A glutamate stands out among the hydrophobic side chains of a helix in our target, a bacterial ribosomal subunit interface protein. The binder facing it is a nanobody.

Target sequence: MNVHITGRNLKITPDVRIHIEKNMKKLDYFIDHIYDFKLTLVRQRHIITAEVNINVKKKIIHIFAKTEDIFSVLDMLFDKIEVKLRRYREKLISKRVTPLKESTVEGSASSLQQVEETA

Starting nanobody: QLQLQESGPGLVKPSETLSLTCTVSGGGSIRSFHAWGWIRQPPGKGLEWIGHINFGGNTNYNPSLENRVTISVDTSKNQFSLKLSSVTAADTAVYYCARGLFLLFSPDYIDYRGQGTLVTVSS

Predicted structure:
Amino acid sequence: MNVHITGRNLKITPDVRIHIEKNMKKLDYFIDHIYDFKLTLVRQRHIITAEVNINVKKKIIHIFAKTEDIFSVLDMLFDKIEVKLRRYREKLISKRVTPLKESTVEGSASSLQQVEETA
Amino acid sequence: QLQLQESGPGLVKPSETLSLTCTVSGGGSIRSFHAWGWIRQPPGKGLEWIGHINFGGNTNYNPSLENRVTISVDTSKNQFSLKLSSVTAADTAVYYCARGLFLLFSPDYIDYRGQGTLVTVSS
């Protein structure tokens, strides 16, 4: 898994990195599903925008948050990340139990719930 | 109650490869948002960062050692290792394995460290 953190018009100080690390521990449950994690922090005057792109199995989750405080924007962003990953994990659990929905139709005893529409 | 324990030979001949393993136990998992690394203290000197790795295989090595250092992870055994090639007497030190922050590993930002193991490079 690759993690990239970028600052634009602000510095990513050690205190900011420690705060990001603290929030990333909330994501430990999802660690095996994340391929790339790209976080961008941008300051424009008094507003800080935190934006993340998370690459999970063939999907990119894009989330942002805006505040005037870099630590609070990170807390807001990661709360949103956790919600999105929880919902995506439920989808991944369903995919692990159910054969790939992009596969051809299969009526076997493997308890298919989603089949590729072919005809 | 995370515990880190170094293991490996305490005596290594010059020009050979120093090889150490760190076993992670006590409920901790290498499959986490942490960095796993090695530091050392030569006799009469301060702590020196050697390098670190996350469970995904991303490594960072001390530039002064990078051509001789390999750090690897075995998630199935919950272990990580150090190999330091072409050793000399200058590599004699107490070696510690450690856990640190996923994005920031340094002696100032480690939260767990092993007890240390002395490795002597001698004929």
């Amino acid at each position: 898994m690759n993690v990239h953190i970028t600052g634009r018009n602000l510095k990513i100080t050690p205190d900011v990195r420690i705060h990001i690390e603290k929030n990333m521990k909330k994501l430990d449950y999802f660690i095996d599903h994340i391929y790339d994690f790209k976080l961008t922090l941008v300051r424009q005057r008094h507003i800080i925008t935190a934006e993340v792109n998370i690459n999970v199995k063939k999907k990119i989750i894009h989330i942002f948050a805006k505040t005037e405080d870099i630590f609070s924007v990170l807390d807001m962003l990661f709360d949103k990340i956790e919600v999105k990953l929880r919902r995506y994990r439920e989808k991944l659990i369903s995919k692990r139990v159910t054969p790939l929905k992009e596969s051809t139709v299969e009526g076997s005893a493997s308890s298919l719930q989603q089949v590729e529409e072919t005809a | 109650q995370l515990q880190l324990q170094e293991s490996g030979p305490g005596l290594v001949k010059p020009s050979e490869t120093l090889s150490l393993t760190c076993t992670v136990s006590g409920g901790g998992s290498i499959r986490s948002f942490h960095a796993w690394g090695w530091i050392r203290q030569p006799p009469g000197k301060g702590l020196e960062w050697i390098g670190h790795i996350n469970f995904g295989g991303n490594t960072n090595y001390n530039p002064s050692l990078e051509n001789r250092v390999t750090i690897s992870v075995d998630t199935s055994k919950n272990q990580f290792s150090l190999k330091l090639s072409s050793v000399t007497a200058a590599d004699t030190a107490v070696y510690y394995c450690a856990r640190g922050l996923f994005l920031l590993f340094s002696p100032d930002y480690i939260d767990y460290r092993g007890q240390g193991t002395l490795v002597t490079v001698s004929s």

Every structure and every change in binding here is computed, not measured. Numbering runs sequentially along each chain, without an antibody scheme.

That glutamate, target E21, initially hydrogen-bonds to the binder's CDR3 backbone. Farther along the helix, CDR1 meets target M24 through D32, and CDR2 touches target I31. Each variant is made from the best design so far, the incumbent.

## Lysine at 104

Q: Is L104→K better, worse or the same as the starting design for binding?

A: Predicted to be worse. In CDR3, L104 only grazes target P14 and E21, and the lysine variant cannot be placed reliably. A nearby glutamate is apparently not enough to make a positive charge useful.

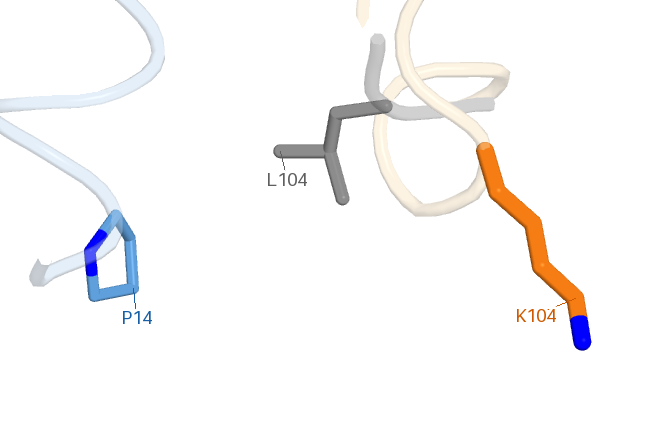
L104→K near target P14, with the old side chain gray, the new one orange and the target blue. Dashes in these pictures mark polar contacts in a single prediction; only those that persist from model to model count as bonds in the text.

## Two CDR3 leucines

Q: What do L101→G and L104→F do to affinity?

A: Predicted affinity increases, making this the incumbent. Glycine gives up leucine's packing against target I18 and E21, but F104 now reaches I18 and bonds to E21 through its backbone. Binder F102 also settles against that glutamate. The new ring may take over leucine's job, though neither mutation is tested alone.

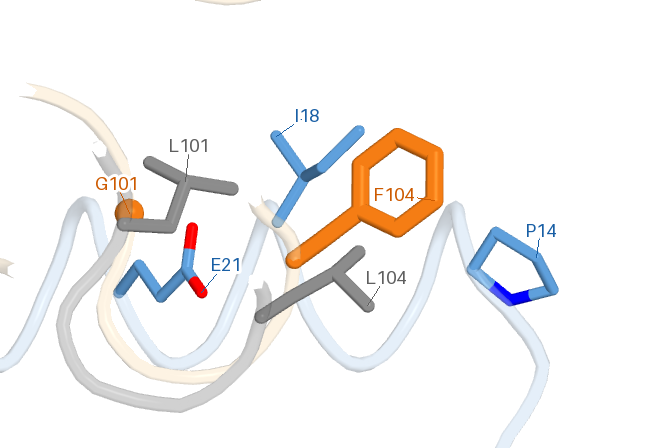
L101→G and L104→F beside target P14, I18 and E21.

## Arginine and histidine in CDR3

Q: L103→R with F104→H: better binder, worse binder or equivalent?

A: A far worse binder, as modelled. L103 nestles among target I5, R17, I20 and E21, while F104 covers target I18. No dependable pose emerges; polar replacements probably suit this largely hydrophobic patch poorly.

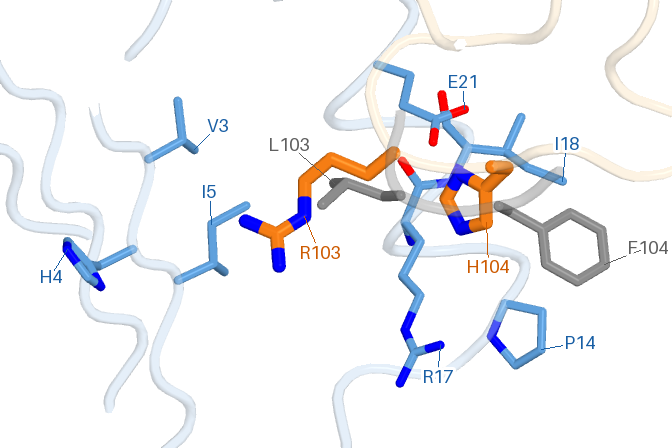
L103→R and F104→H overlaid on the earlier pose, near target I5, R17, I18 and E21.

## Serine at 33

Q: Does F33→S bind better than the incumbent, worse or the same?

A: Far worse, by prediction. This CDR1 ring lies among target M1, M24, L27, D28 and I31. Serine is presumably too small and polar to fill that space, and the variant's placement is uncertain.

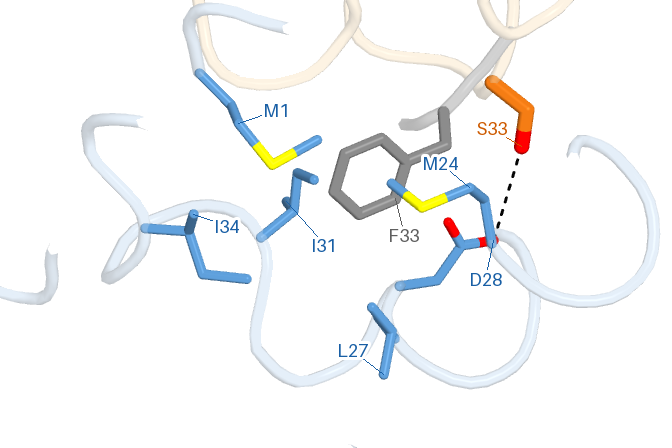
F33→S amid target M1, M24, L27, D28 and I31.

## Aspartate and tyrosine in CDR3

Q: How do F102→D and L103→Y affect affinity?

A: Computed affinity falls sharply, with no trustworthy pose. F102 rests against target E21 and M24, so aspartate could bring like charges together. Tyrosine may also crowd leucine's place by target I5 and I20.

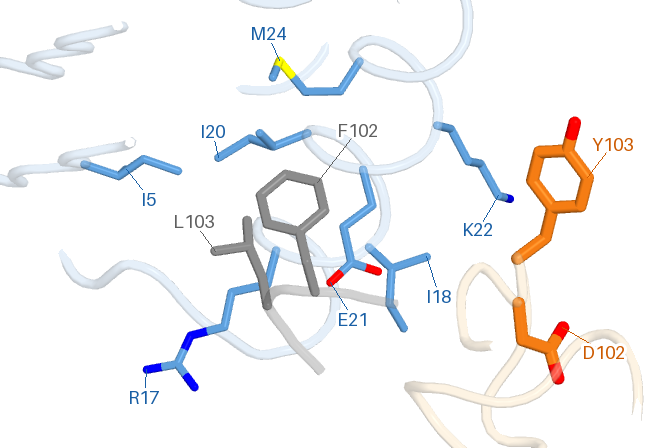
F102→D and L103→Y overlaid on the earlier pose, near target I5, I20, E21 and M24.

## Serine at 101

Q: Does G101→S make a better, worse or equivalent binder?

A: A worse one is predicted. G101 merely brushes target E21, and the serine variant has no reliable structure, so the contacts leave this loss unexplained.

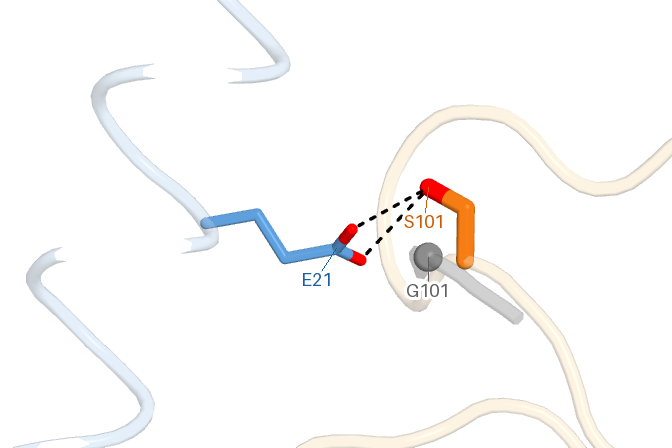
G101→S beside target E21.

## Leucine at 102

Q: Is F102→L better, worse or the same for binding?

A: Worse, in the calculation. Leucine stays hydrophobic, yet the pose becomes uncertain. The surface formed by target E21 and M24 may prefer a broad, flat ring.

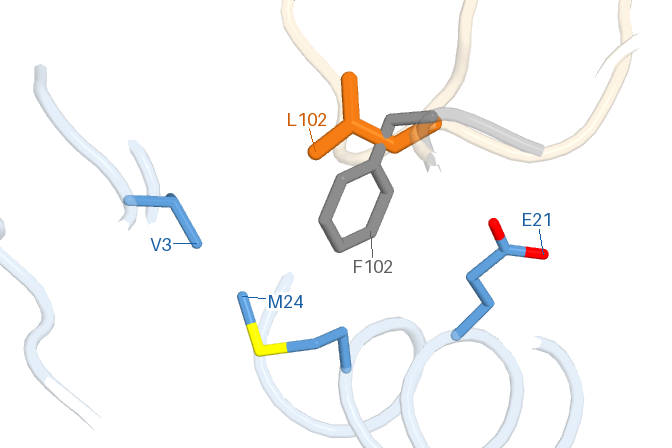
F102→L overlaid on the earlier pose, near target V3, E21 and M24.

## Branched chains at 55 and 102

Q: What happens to affinity with F55→L and F102→I?

A: It is expected to decrease. In the incumbent, CDR2's F55 touches target M1 and V3, while F102 covers target E21 and M24. Either lost ring could matter, and there is no firm pose to consult.

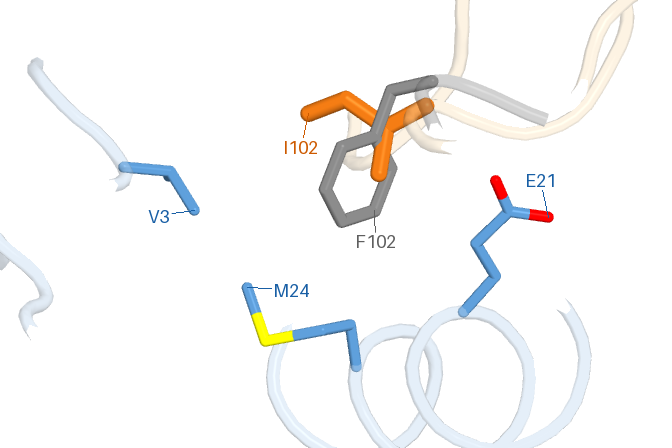
F102→I overlaid on the earlier pose, near target V3, E21 and M24.

## Methionine at 33

Q: F33→M: better binder, worse binder or equivalent?

A: A better predicted binder, and the new incumbent. Methionine keeps the contacts with target M1, M24, L27, D28 and I31, though the backbone hydrogen bond to D28 goes. Binder L103 gains a backbone bond to target R17. Perhaps a flexible hydrophobic chain lets the loops seat more comfortably.

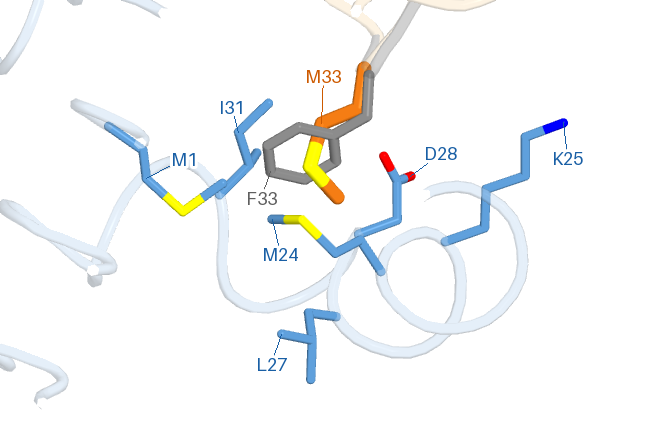
F33→M near target M24, L27, D28 and I31, with the old binder overlaid on the new pose.

## Positions 57 and 102

Q: Is G57→L with F102→N better than the incumbent, worse or the same?

A: Predicted binding is far worse, and no clear arrangement emerges. G57 in CDR2 skims target S111, whereas F102 presses against target E21, M24 and Q113. Losing the ring is a likely cause, though added bulk at 57 may contribute.

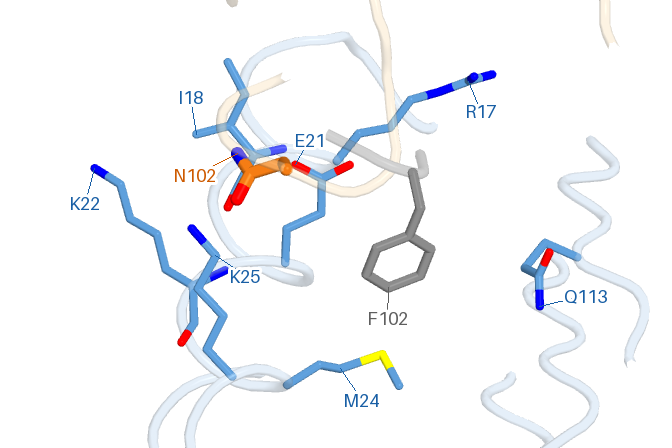
F102→N overlaid on the earlier pose, near target E21, M24 and Q113.

## Positions 31 and 55

Q: How does affinity respond to R31→K and F55→I?

A: Modelled affinity drops steeply. R31 in CDR1 forms a salt bridge with target D32, and F55 now meets target M1, I31 and Q113. Charge and hydrophobicity are preserved, suggesting that shape matters, but the variant cannot be positioned with confidence.

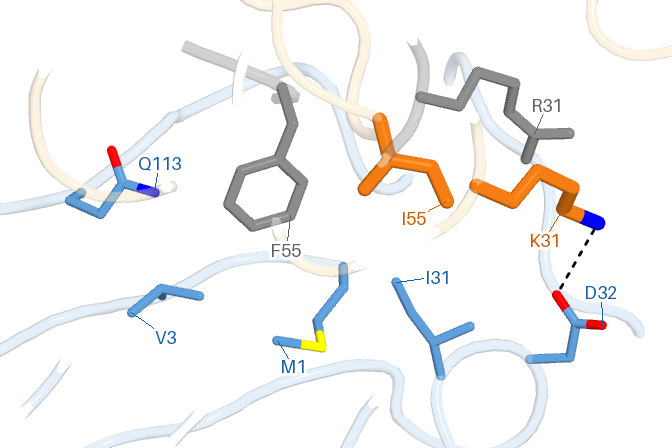
R31→K and F55→I near target M1, I31, D32 and Q113.

## Phenylalanines at 33 and 54

Q: Do M33→F and N54→F give a better, worse or equivalent binder?

A: Roughly equivalent by prediction, so the incumbent stays. F33 restores the backbone bond to target D28. In CDR2, position 54 trades a faint touch on target Q113 for packing against target V3, while binder F55 loses target M1. Gains and losses may cancel.

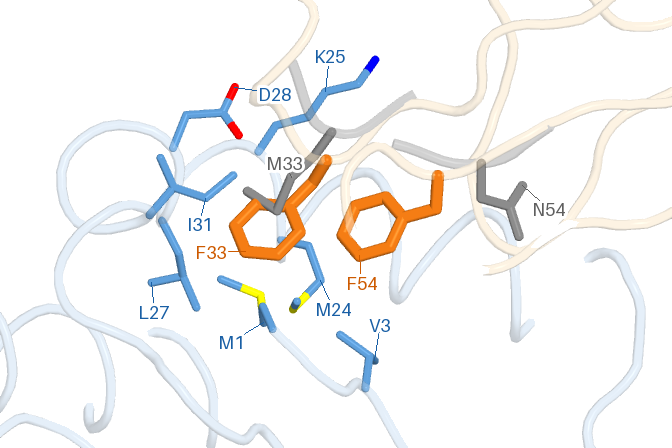
M33→F and N54→F near target M1, V3, M24 and D28.

## Positions 33 and 56

Q: Is binding better, worse or the same with M33→F and G56→R?

A: Far worse, as computed. G56 in CDR2 sits lightly against target A109 to S111 and Q113. Arginine instead reaches target M1 and Y35 and hydrogen-bonds to the backbone of target I34. F33 occupies much the same patch as methionine, but the binder shifts: F102 loses its packing against target E21, and L103 loses target R17. New contacts in one loop seem to cost those in another.

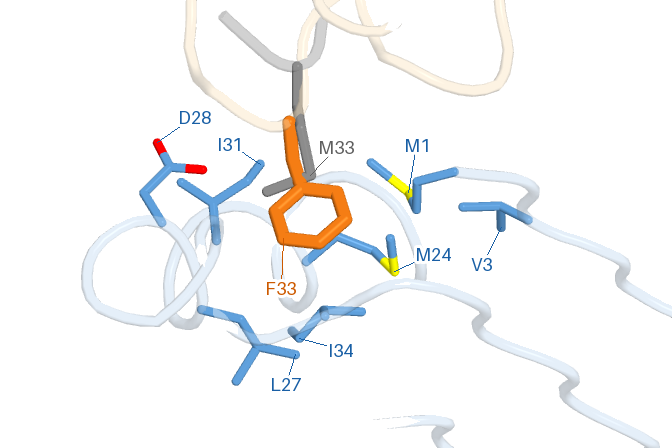
M33→F amid target M1, M24, L27, I31 and I34.

## Glycine at 33, histidine at 54

Q: What is the effect of M33→G and N54→H on affinity?

A: A large predicted decrease, without a credible pose. Glycine removes the side chain lying against target M24, L27 and I31, echoing the serine variant at 33. N54 hardly reaches target Q113, and histidine's share is unknown.

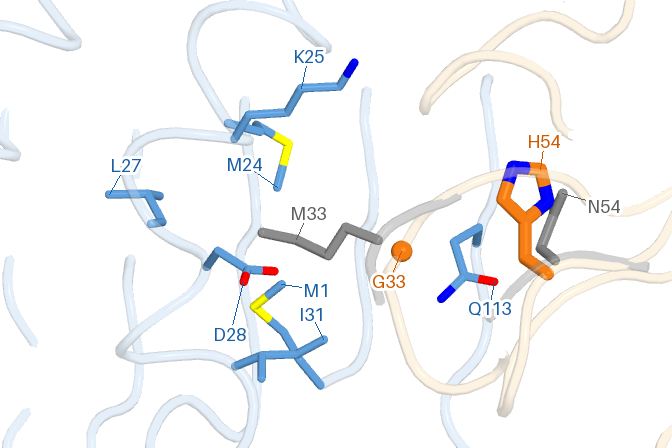
M33→G and N54→H overlaid on the earlier pose, near target M24, L27, I31 and Q113.

## Tyrosine at 55

Q: F55→Y: better binder, worse binder or equivalent?

A: A far worse binder is expected. Tyrosine adds only a hydroxyl to the ring lying among target M1, I31 and Q113. That group may lack room or a partner, though the pose is too uncertain to tell.

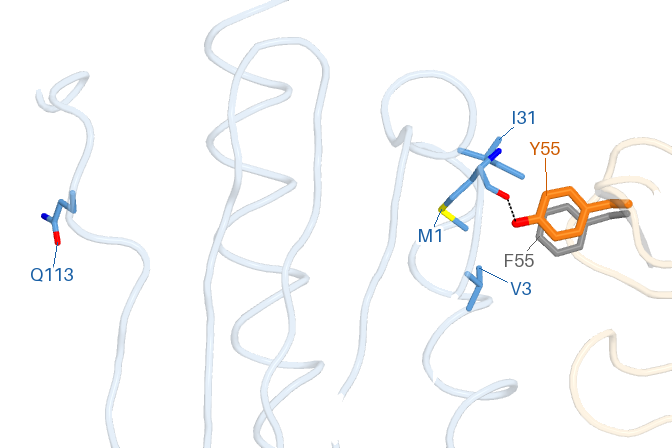
F55→Y near target M1, V3, I31 and Q113.

## Leucine at 55

Q: Is F55→L alone better than the incumbent, worse or the same?

A: Far worse in predicted binding, with no settled placement. Leucine probably cannot span target M1, I31 and Q113 as the ring does.

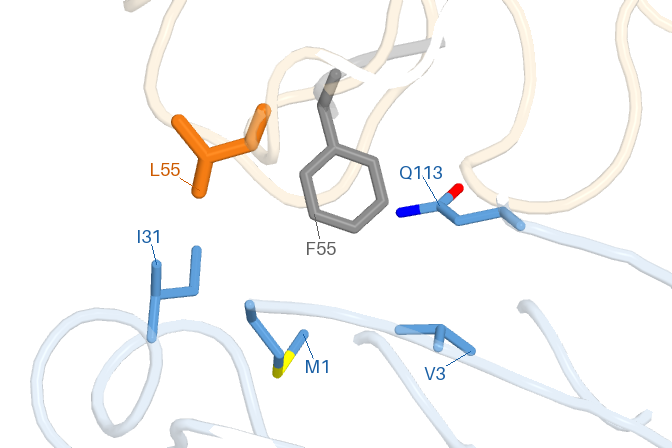
F55→L near target M1, V3, I31 and Q113.

## Positions 101 and 109

Q: What do G101→Y and Y109→N do to affinity?

A: Predicted affinity rises greatly, and both CDR3 mutations are kept. Y101 lies against target I18 and E21, where glycine offered little, while N109 largely gives up tyrosine's contact with I18. Binder F55 gains a backbone bond to target S111. Meanwhile, M33 loses target M1, and F104 loses target I18 and its bond to E21. A ring at 101 may cover the helix better, but the credit belongs to the pair.

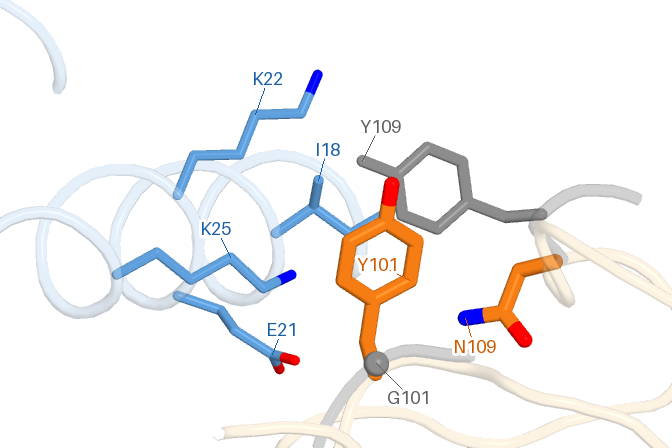
G101→Y and Y109→N near target I18, E21, K22 and K25.

## What the target favors

That variant is the best overall, with far better predicted binding than the start. It carries F33→M, L101→Y, L104→F and Y109→N, and its interface is modelled with confidence.

Final nanobody: QLQLQESGPGLVKPSETLSLTCTVSGGGSIRSMHAWGWIRQPPGKGLEWIGHINFGGNTNYNPSLENRVTISVDTSKNQFSLKLSSVTAADTAVYYCARGYFLFFSPDNIDYRGQGTLVTVSS

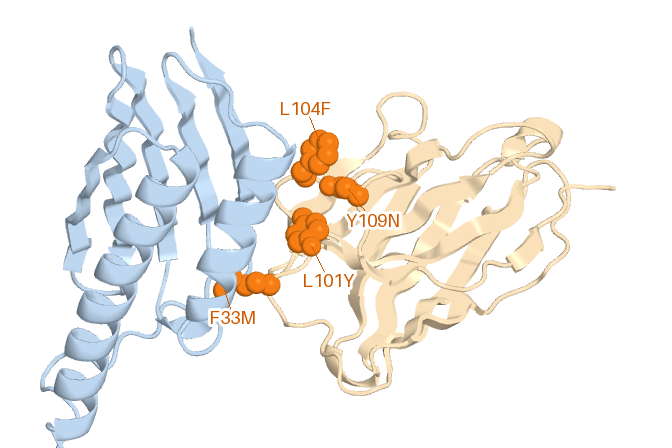
The final complex, target pale blue and binder pale orange, with side chains that differ from the start as orange spheres.

The predictions favor a hydrophobic CDR3 that surrounds target E21 and offers it backbone hydrogen bonds. Tyrosine at 101, paired with N109, covers target I18. Phenylalanine at 102 meets target V3 and M24, leucine at 103 fits against target I5 and I20, and phenylalanine at 104 reaches target P14 and R17.

In the other loops, they favor a sizeable hydrophobic residue at 33, preferably methionine, against target L27 and I31, and phenylalanine at 55 among target M1, I31 and Q113.

They disfavor tiny residues at 33, aliphatic substitutes at 55 or 102, and a ring hydroxyl at 55. Charged or polar side chains at 102 to 104 and arginine at 56 also look best avoided, although that evidence comes mostly from paired mutations.